# Fitting a nanobody to a Rothia DUF7710 protein

How can one binder satisfy a surface where aromatic and aliphatic side chains lie among hydroxyls, amides and charges? It must cover the greasy parts without leaving buried polar groups unpartnered. That is the problem posed by this site on a DUF7710 domain-containing protein from Rothia.

Target: MDELYIWVVQGSSASFPSAIFSSREKAVRWIEKYKISGILSKYPLDISIYDWAITQGLFKPKRDDQKTPGFIQSFSTVHIEDSQYVDGVEEG

Starting nanobody: QVQLAESGGGLVQPGGSLRLSCSASGGYFELYKMGWYRQAPGKQRELVASIGDITDPGTNYADSVKGRFTISRDNVEKRVYLEMNNLKPEDTAVYYCNARTPGGLYWGQGTQVTVSS

Predicted complex (target, then binder):
């Protein structure tokens, strides 16, 4: 059985996400309602993006600097689906 | 935060070549998907080329530039490049460097490329 996913919204000027939804449809409805500008991202539940990428075979840490807390806490991957919104409208 | 600066634009004749460079500072550069976008007067900004992060370093190109443009990156120097060959008047635009992360999008100020005889 595959991992559960959640949708996270972080506004363009925000230092942190302000909303998390159980489905993309719920997230988009909220974004449209308030005309949010930001990034909508699909995250796997109960696993960090770093650990997820390793388990998916997308990343294997080789250098010591790829195993530091700073690198791990900042980890990102293009394999995490995301969409940009401007004033409630999805941008390309 | 991430800061991006483009260079290498200019005036060139049709058939000519240019190499754009984008320098990045801040953050963990190898974790960013990088791209070049362009915007001609009166037109919408469009993707020209992108190159993935360390987990998927593949490249992608707009159909209009395939075979003529090459995107590459140097994670040591924290730079992304766009090698543009066989330039056409239709390539005239401001070219923007972009870095994309789940936490945000970052843009440079742009560099002008003009192709005319």
């Amino acid at each position: 059985m595959d991992e559960l996913y959640i949708w996270v919204v972080q506004g363009s000027s925000a230092s942190f996400p302000s909303a998390i939804f159980s489905s993309r449809e719920k997230a988009v409805r909220w974004i449209e309602k308030y005309k949010i500008s930001g990034i909508l991202s699909k995250y796997p539940l109960d696993i960090s993006i770093y650990d997820w990428a390793i388990t998916q075979g997308l990343f294997k840490p080789k250098r010591d600097d790829q195993k530091t807390p700073g690198f791990i806490q900042s980890f990102s991957t293009v394999h995490i689906e995301d969409s940009q919104y401007v004033d409630g409208v999805e941008e390309g | 935060q991430v800061q991006l600066a483009e260079s290498g634009g200019g005036l060139v004749q049709p058939g000519g070549s240019l190499r754009l460079s984008c320098s990045a500072s801040g953050g963990y550069f190898e974790l960013y998907k990088m791209g070049w976008y362009r915007q001609a007067p009166g037109k919408q900004r469009e993707l020209v080329a992108s190159i993935g992060d360390i987990t998927d370093p593949g490249t992608n190109y707009a159909d209009s530039v395939k075979g003529r443009f090459t995107i590459s990156r140097d994670n040591v120097e924290k730079r992304v490049y766009l090698e543009m060959n066989n330039l056409k008047p239709e390539d005239t635009a401001v070219y923007y460097c972009n870095a994309r992360t789940p936490g945000g999008l970052y843009w440079g100020q742009g560099t002008q490329v003009t192709v005319s005889s």

Numbering is sequential along each chain, with no antibody scheme. All structures and outcomes here come from computation, not from experiment. Each step swaps binder residues in the baseline, the best design so far.

## E30Q/G103V

True or false: E30Q/G103V changes binding very little.

Prediction: False; binding deteriorates sharply.

The variant has no reliable docked structure. In CDR1, glutamine removes the charge that paired E30 with target R63. In CDR3, valine adds bulk near target Q10. Either could be responsible, and both are dropped.

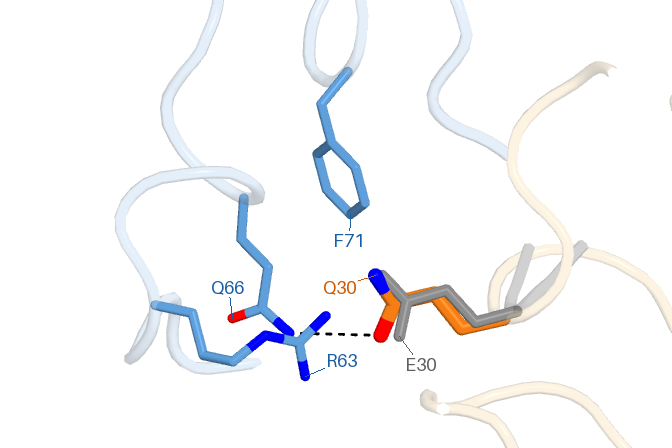
E30Q near target R63, Q66 and F71, with the old side chain gray, the new one orange and target residues blue. Throughout, dashed lines are the polar contacts of just the one model drawn; the text follows the consensus of the predictions, so the two can differ.

## I54F

Does I54F improve binding?

Prediction: Yes, an improvement.

In CDR2, isoleucine touches only target F59, while phenylalanine also reaches F75. A broad ring probably suits this aromatic patch, even though binder T55 loses some packing. I54F joins the baseline.

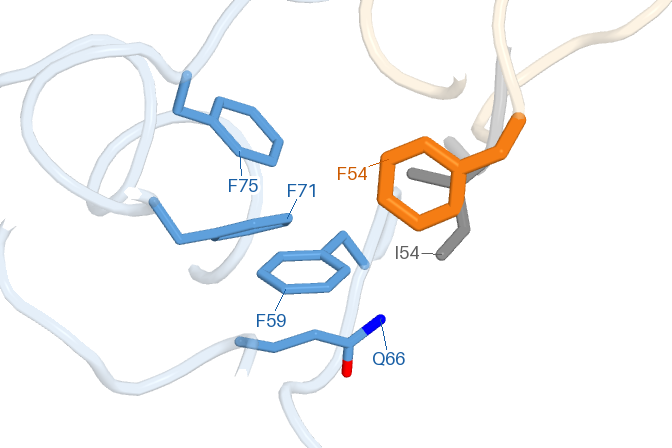
I54F beside target F59, Q66, F71 and F75.

## D53N/P102A

Is D53N/P102A expected to enhance or reduce affinity?

Prediction: Reduce it.

N53 in CDR2 trades aspartate's hydrogen bond to the target V78 backbone for one to H79. A102 in CDR3 leaves target S41 and Y43 for S74. The interface seems to shift, and neither swap is kept.

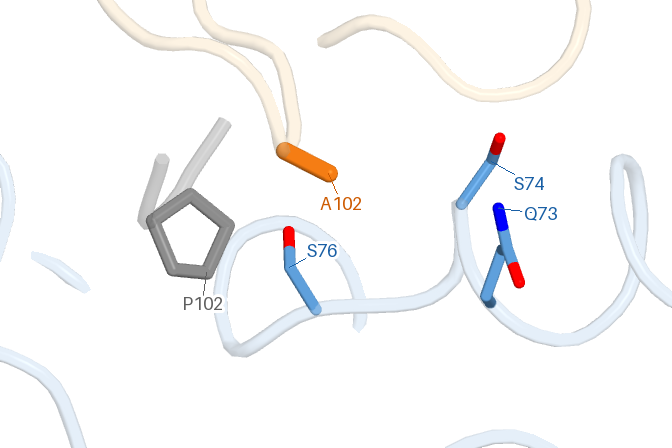
P102A near target Q73, S74 and S76, with the old binder laid onto the new pose.

## E30I/R100Y

Consider E30I/R100Y. Does it raise, lower or preserve binding?

Prediction: It lowers it greatly.

No convincing complex emerges. The swaps remove the salt bridges from E30 to target R63 and from CDR3's R100 to target D82. Charge pairing plausibly helps orient the binder, and the baseline keeps both.

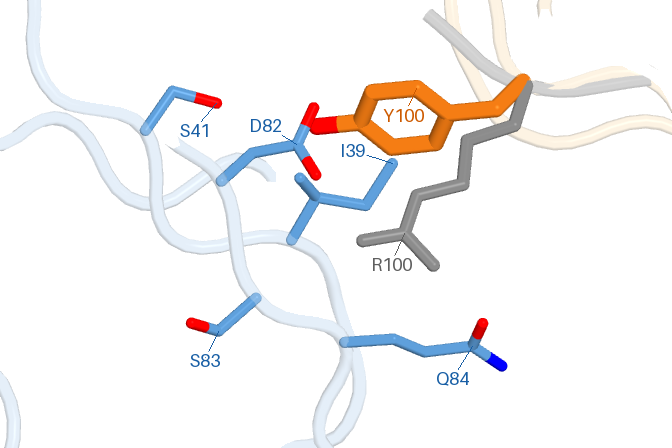
R100Y near target S41, D82 and Q84, with the variant laid onto the earlier pose.

## T101N/G103S

True or false: T101N/G103S makes little difference to binding.

Prediction: False; binding improves.

T101 only grazes target I39 and S76, whereas asparagine's longer amide hydrogen-bonds to S76. Position 103 still just brushes target Q10. The new bond may help, but the swaps are untested separately. Both carry forward.

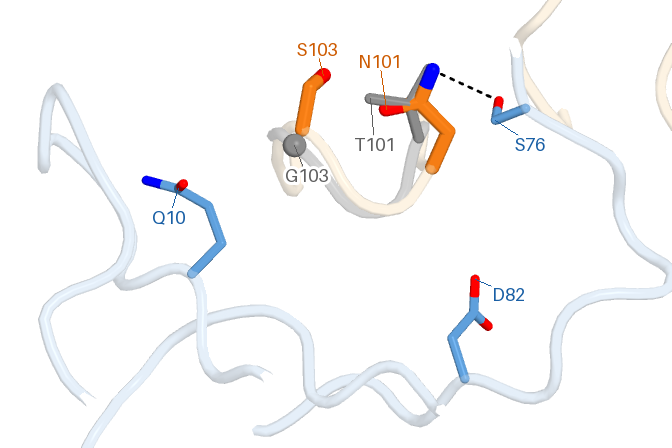
T101N/G103S near target Q10, S76 and D82.

## D53E/L105P

Is D53E/L105P an improvement?

Prediction: No, a regression.

E53 keeps the bond to the target V78 backbone and adds one to T77. P105 retains leucine's contact with target Q84 and adds I39. However, binder R100 and N101 lose their bonds to target Q84 and S76, perhaps because proline constrains CDR3. The baseline stands.

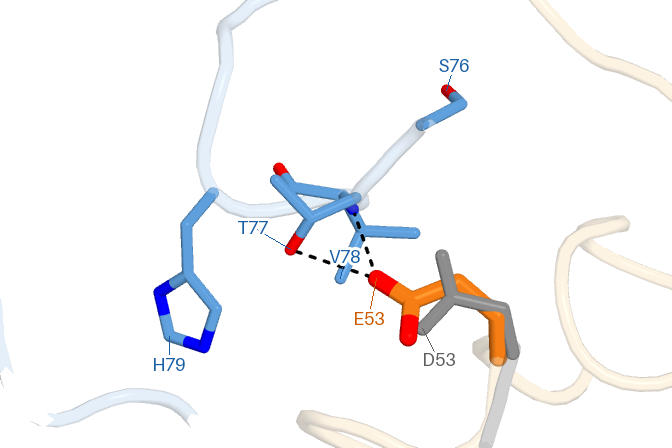
D53E beside target S76, T77, V78 and H79.

## L31H/N98S

Should L31H/N98S enhance or reduce affinity?

Prediction: Reduce it, and by a lot.

H31 in CDR1 keeps leucine's contacts with target F71, S74, F75 and S76, even adding a hydrogen bond. Position 98 makes no lasting target contact either way. CDR3 loses some interactions, but the contacts hardly explain so large a fall. Both swaps are discarded.

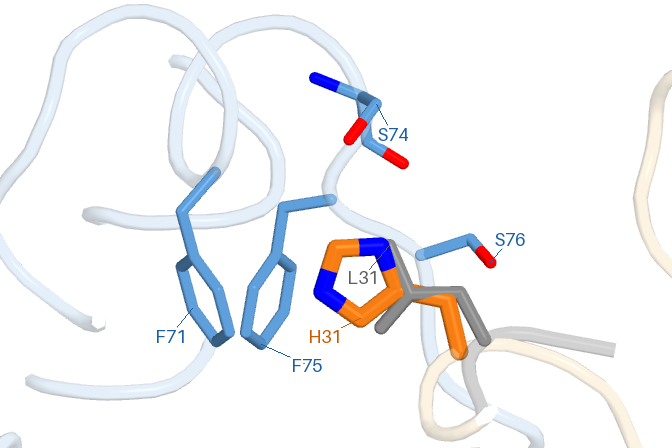
L31H against target F71, S74, F75 and S76.

## D53I/P102S

Does D53I/P102S raise, lower or preserve binding?

Prediction: It lowers it steeply.

Isoleucine rests on target V78 and H79, but its side chain cannot hydrogen-bond to the V78 backbone. S102 bonds to target Y43 while giving up proline's packing on S41, Y43 and S76. Each position arguably gets unsuitable chemistry, and neither swap stays.

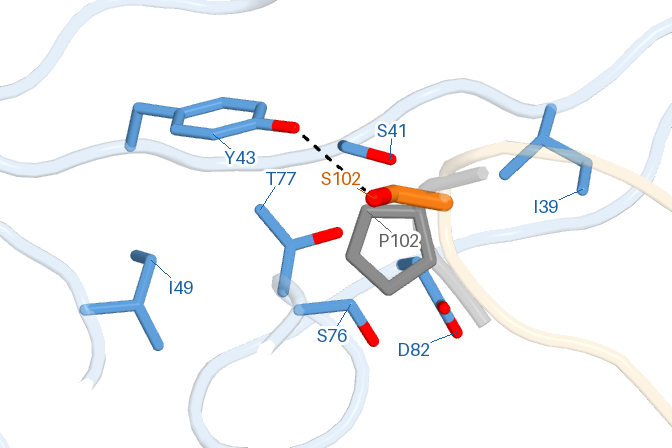
P102S near target S41, Y43, S76 and T77.

## D56G/P102L

True or false: D56G/P102L leaves binding much as it is.

Prediction: False; binding improves.

L102 reaches target I49 and I80, keeps Y43 and makes a backbone hydrogen bond with S76, suggesting a better-filled hydrophobic recess. In CDR2, G56 surrenders aspartate's bond to target H79, but binder T55 gains a backbone bond there. The pair shares the credit and enters the baseline.

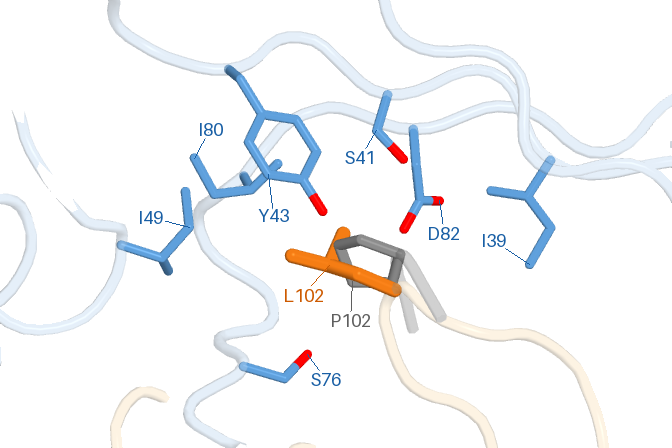
P102L among target Y43, I49, S76 and I80.

## Y28W

Does Y28W bring an improvement?

Prediction: No; binding is neither better nor worse.

In CDR1, tryptophan still covers target G70 and F71. It gains D65 but loses S74 and tyrosine's hydrogen bond to the F71 backbone. The exchange apparently balances, so Y28 remains.

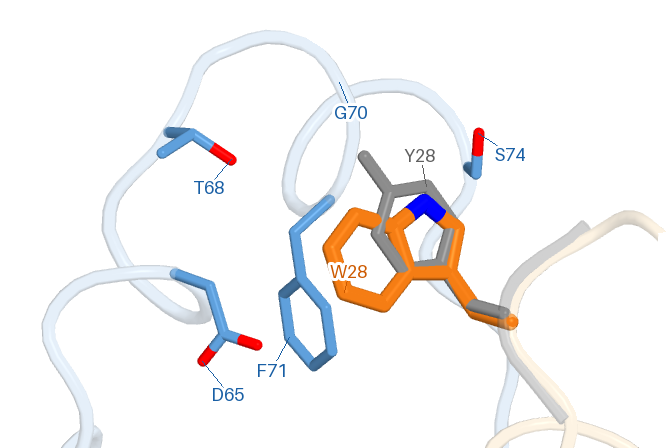
Y28W near target D65, G70, F71 and S74.

## S103A

Is S103A expected to enhance or reduce affinity?

Prediction: Neither.

Both side chains merely skim target Q10, so the hydroxyl seems dispensable. The baseline keeps serine.

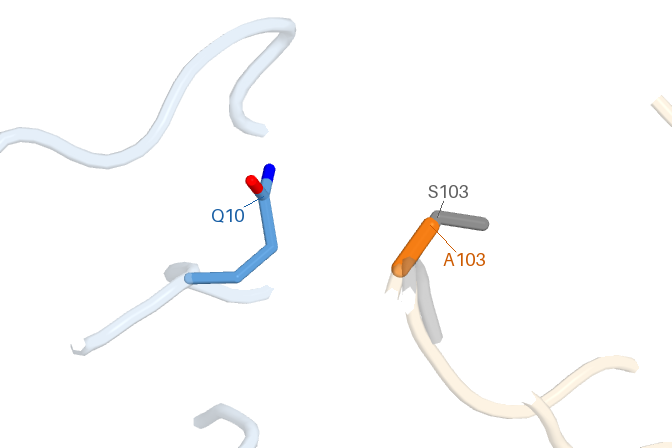
S103A beside target Q10.

## L31V/L102F

Consider L31V/L102F. Does binding rise, fall or hold?

Prediction: It falls a long way.

The shorter V31 loses target F75, although it gains a backbone bond to S76. F102 adds target S41 but loses leucine's backbone bond to S76. One may underfill its space and the other crowd it. Both leucines stay.

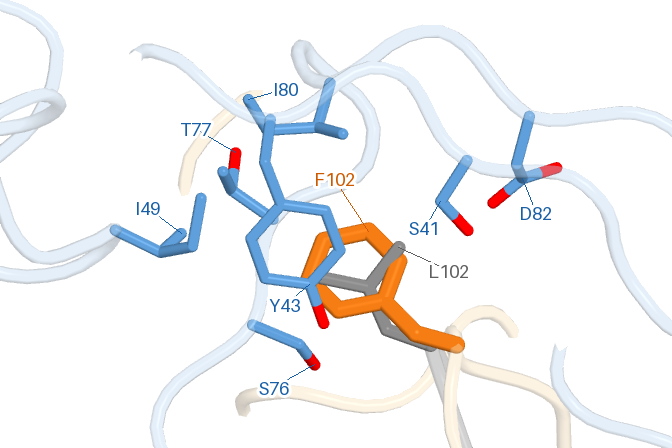
L102F among target S41, Y43, I49, S76 and I80.

## L31F/S103N

True or false: L31F/S103N barely alters binding.

Prediction: False; binding deteriorates.

F31 extends its packing to target S74 and S76, and N103 makes a backbone bond with target Q10. Yet binder E30 loses its salt bridge to target R63, possibly displaced by the neighbouring ring. The baseline is unchanged.

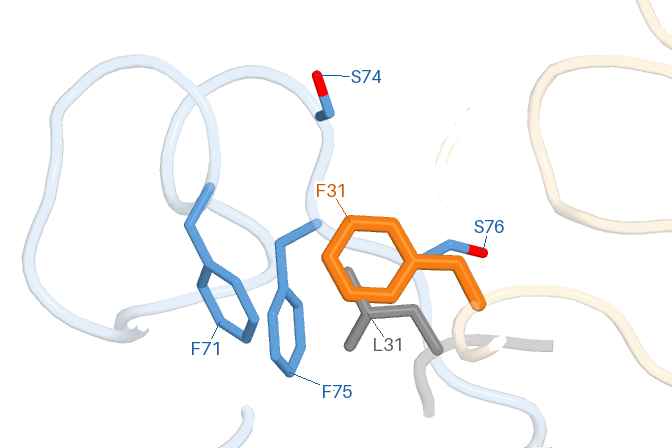
L31F against target F71, S74, F75 and S76.

## N101D/L105G

Does N101D/L105G bind better?

Prediction: No; it binds about equally well.

D101 loosens the contact with target S76, and G105 abandons target I39 and Q84. These contacts look expendable in this baseline, which stays as it is.

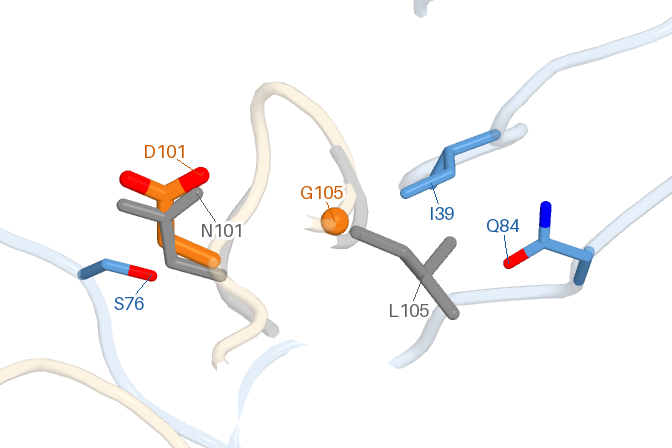
N101D/L105G near target I39, S76 and Q84.

## F54Y/G58S

Would F54Y/G58S enhance or reduce affinity?

Prediction: Enhance it.

Y54 stays on target F59 and hydrogen-bonds to Q66, an amide that can partner its hydroxyl. It leaves target F71 and F75, while binder T55 picks up F59 and F75. Position 58 in CDR2 has no persistent target contact, though an indirect effect is possible. Both swaps are adopted.

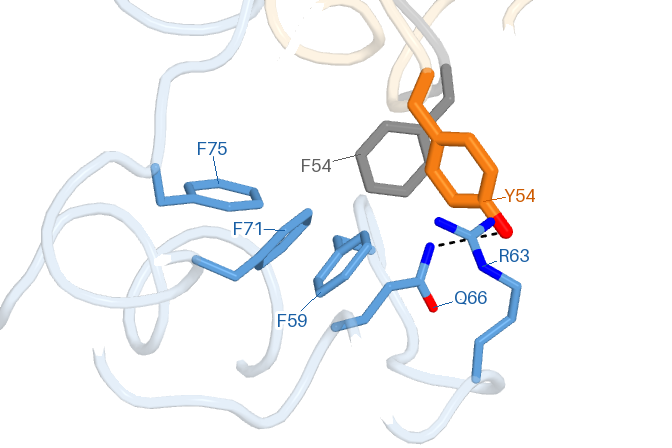
F54Y near target F59, Q66, F71 and F75.

## D53S

Consider D53S. Does it raise, lower or preserve binding?

Prediction: It lowers it severely.

Serine loses aspartate's packing on target T77 and V78 and its bond to the V78 backbone. Binder Y54 also lets go of target Q66. This lone swap suggests that D53 positions CDR2, and aspartate is retained.

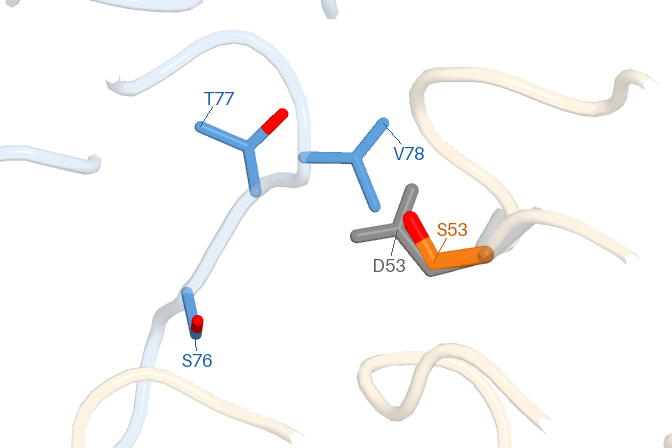
D53S beside target S76, T77 and V78.

## What does this target want?

The best design carries I54Y/D56G/G58S/T101N/P102L/G103S. It is predicted to bind far better than the start, with a confidently modelled interface.

Final nanobody: QVQLAESGGGLVQPGGSLRLSCSASGGYFELYKMGWYRQAPGKQRELVASIGDYTGPSTNYADSVKGRFTISRDNVEKRVYLEMNNLKPEDTAVYYCNARNLSGLYWGQGTQVTVSS

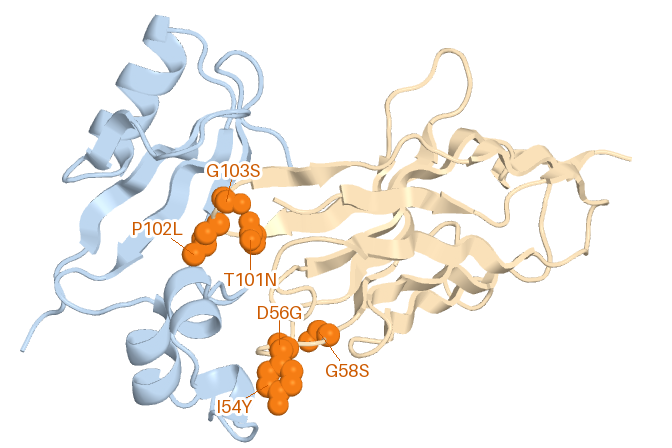
The final complex, with the target pale blue, the binder pale orange and side chains that differ from the start as orange spheres.

The predictions favor aromatic residues at binder 28, over target G70 and F71, and at binder 54, against target F59, where tyrosine also reaches Q66. They favor leucine at binder 31, on target F71 and F75, and at binder 102, among target Y43, I49 and I80.

Around that packing, they favor binder D53 and T55 hydrogen-bonding along the target's T77–H79 loop, with binder E30 and R100 opposite target R63 and D82. Binder positions 101, 103 and 105 tolerate some substitutions.

The changes to avoid are replacing D53, removing those paired charges, and resizing the leucines at 31 and 102, although only D53 is tested alone. Extra contacts by themselves do not guarantee better predicted binding.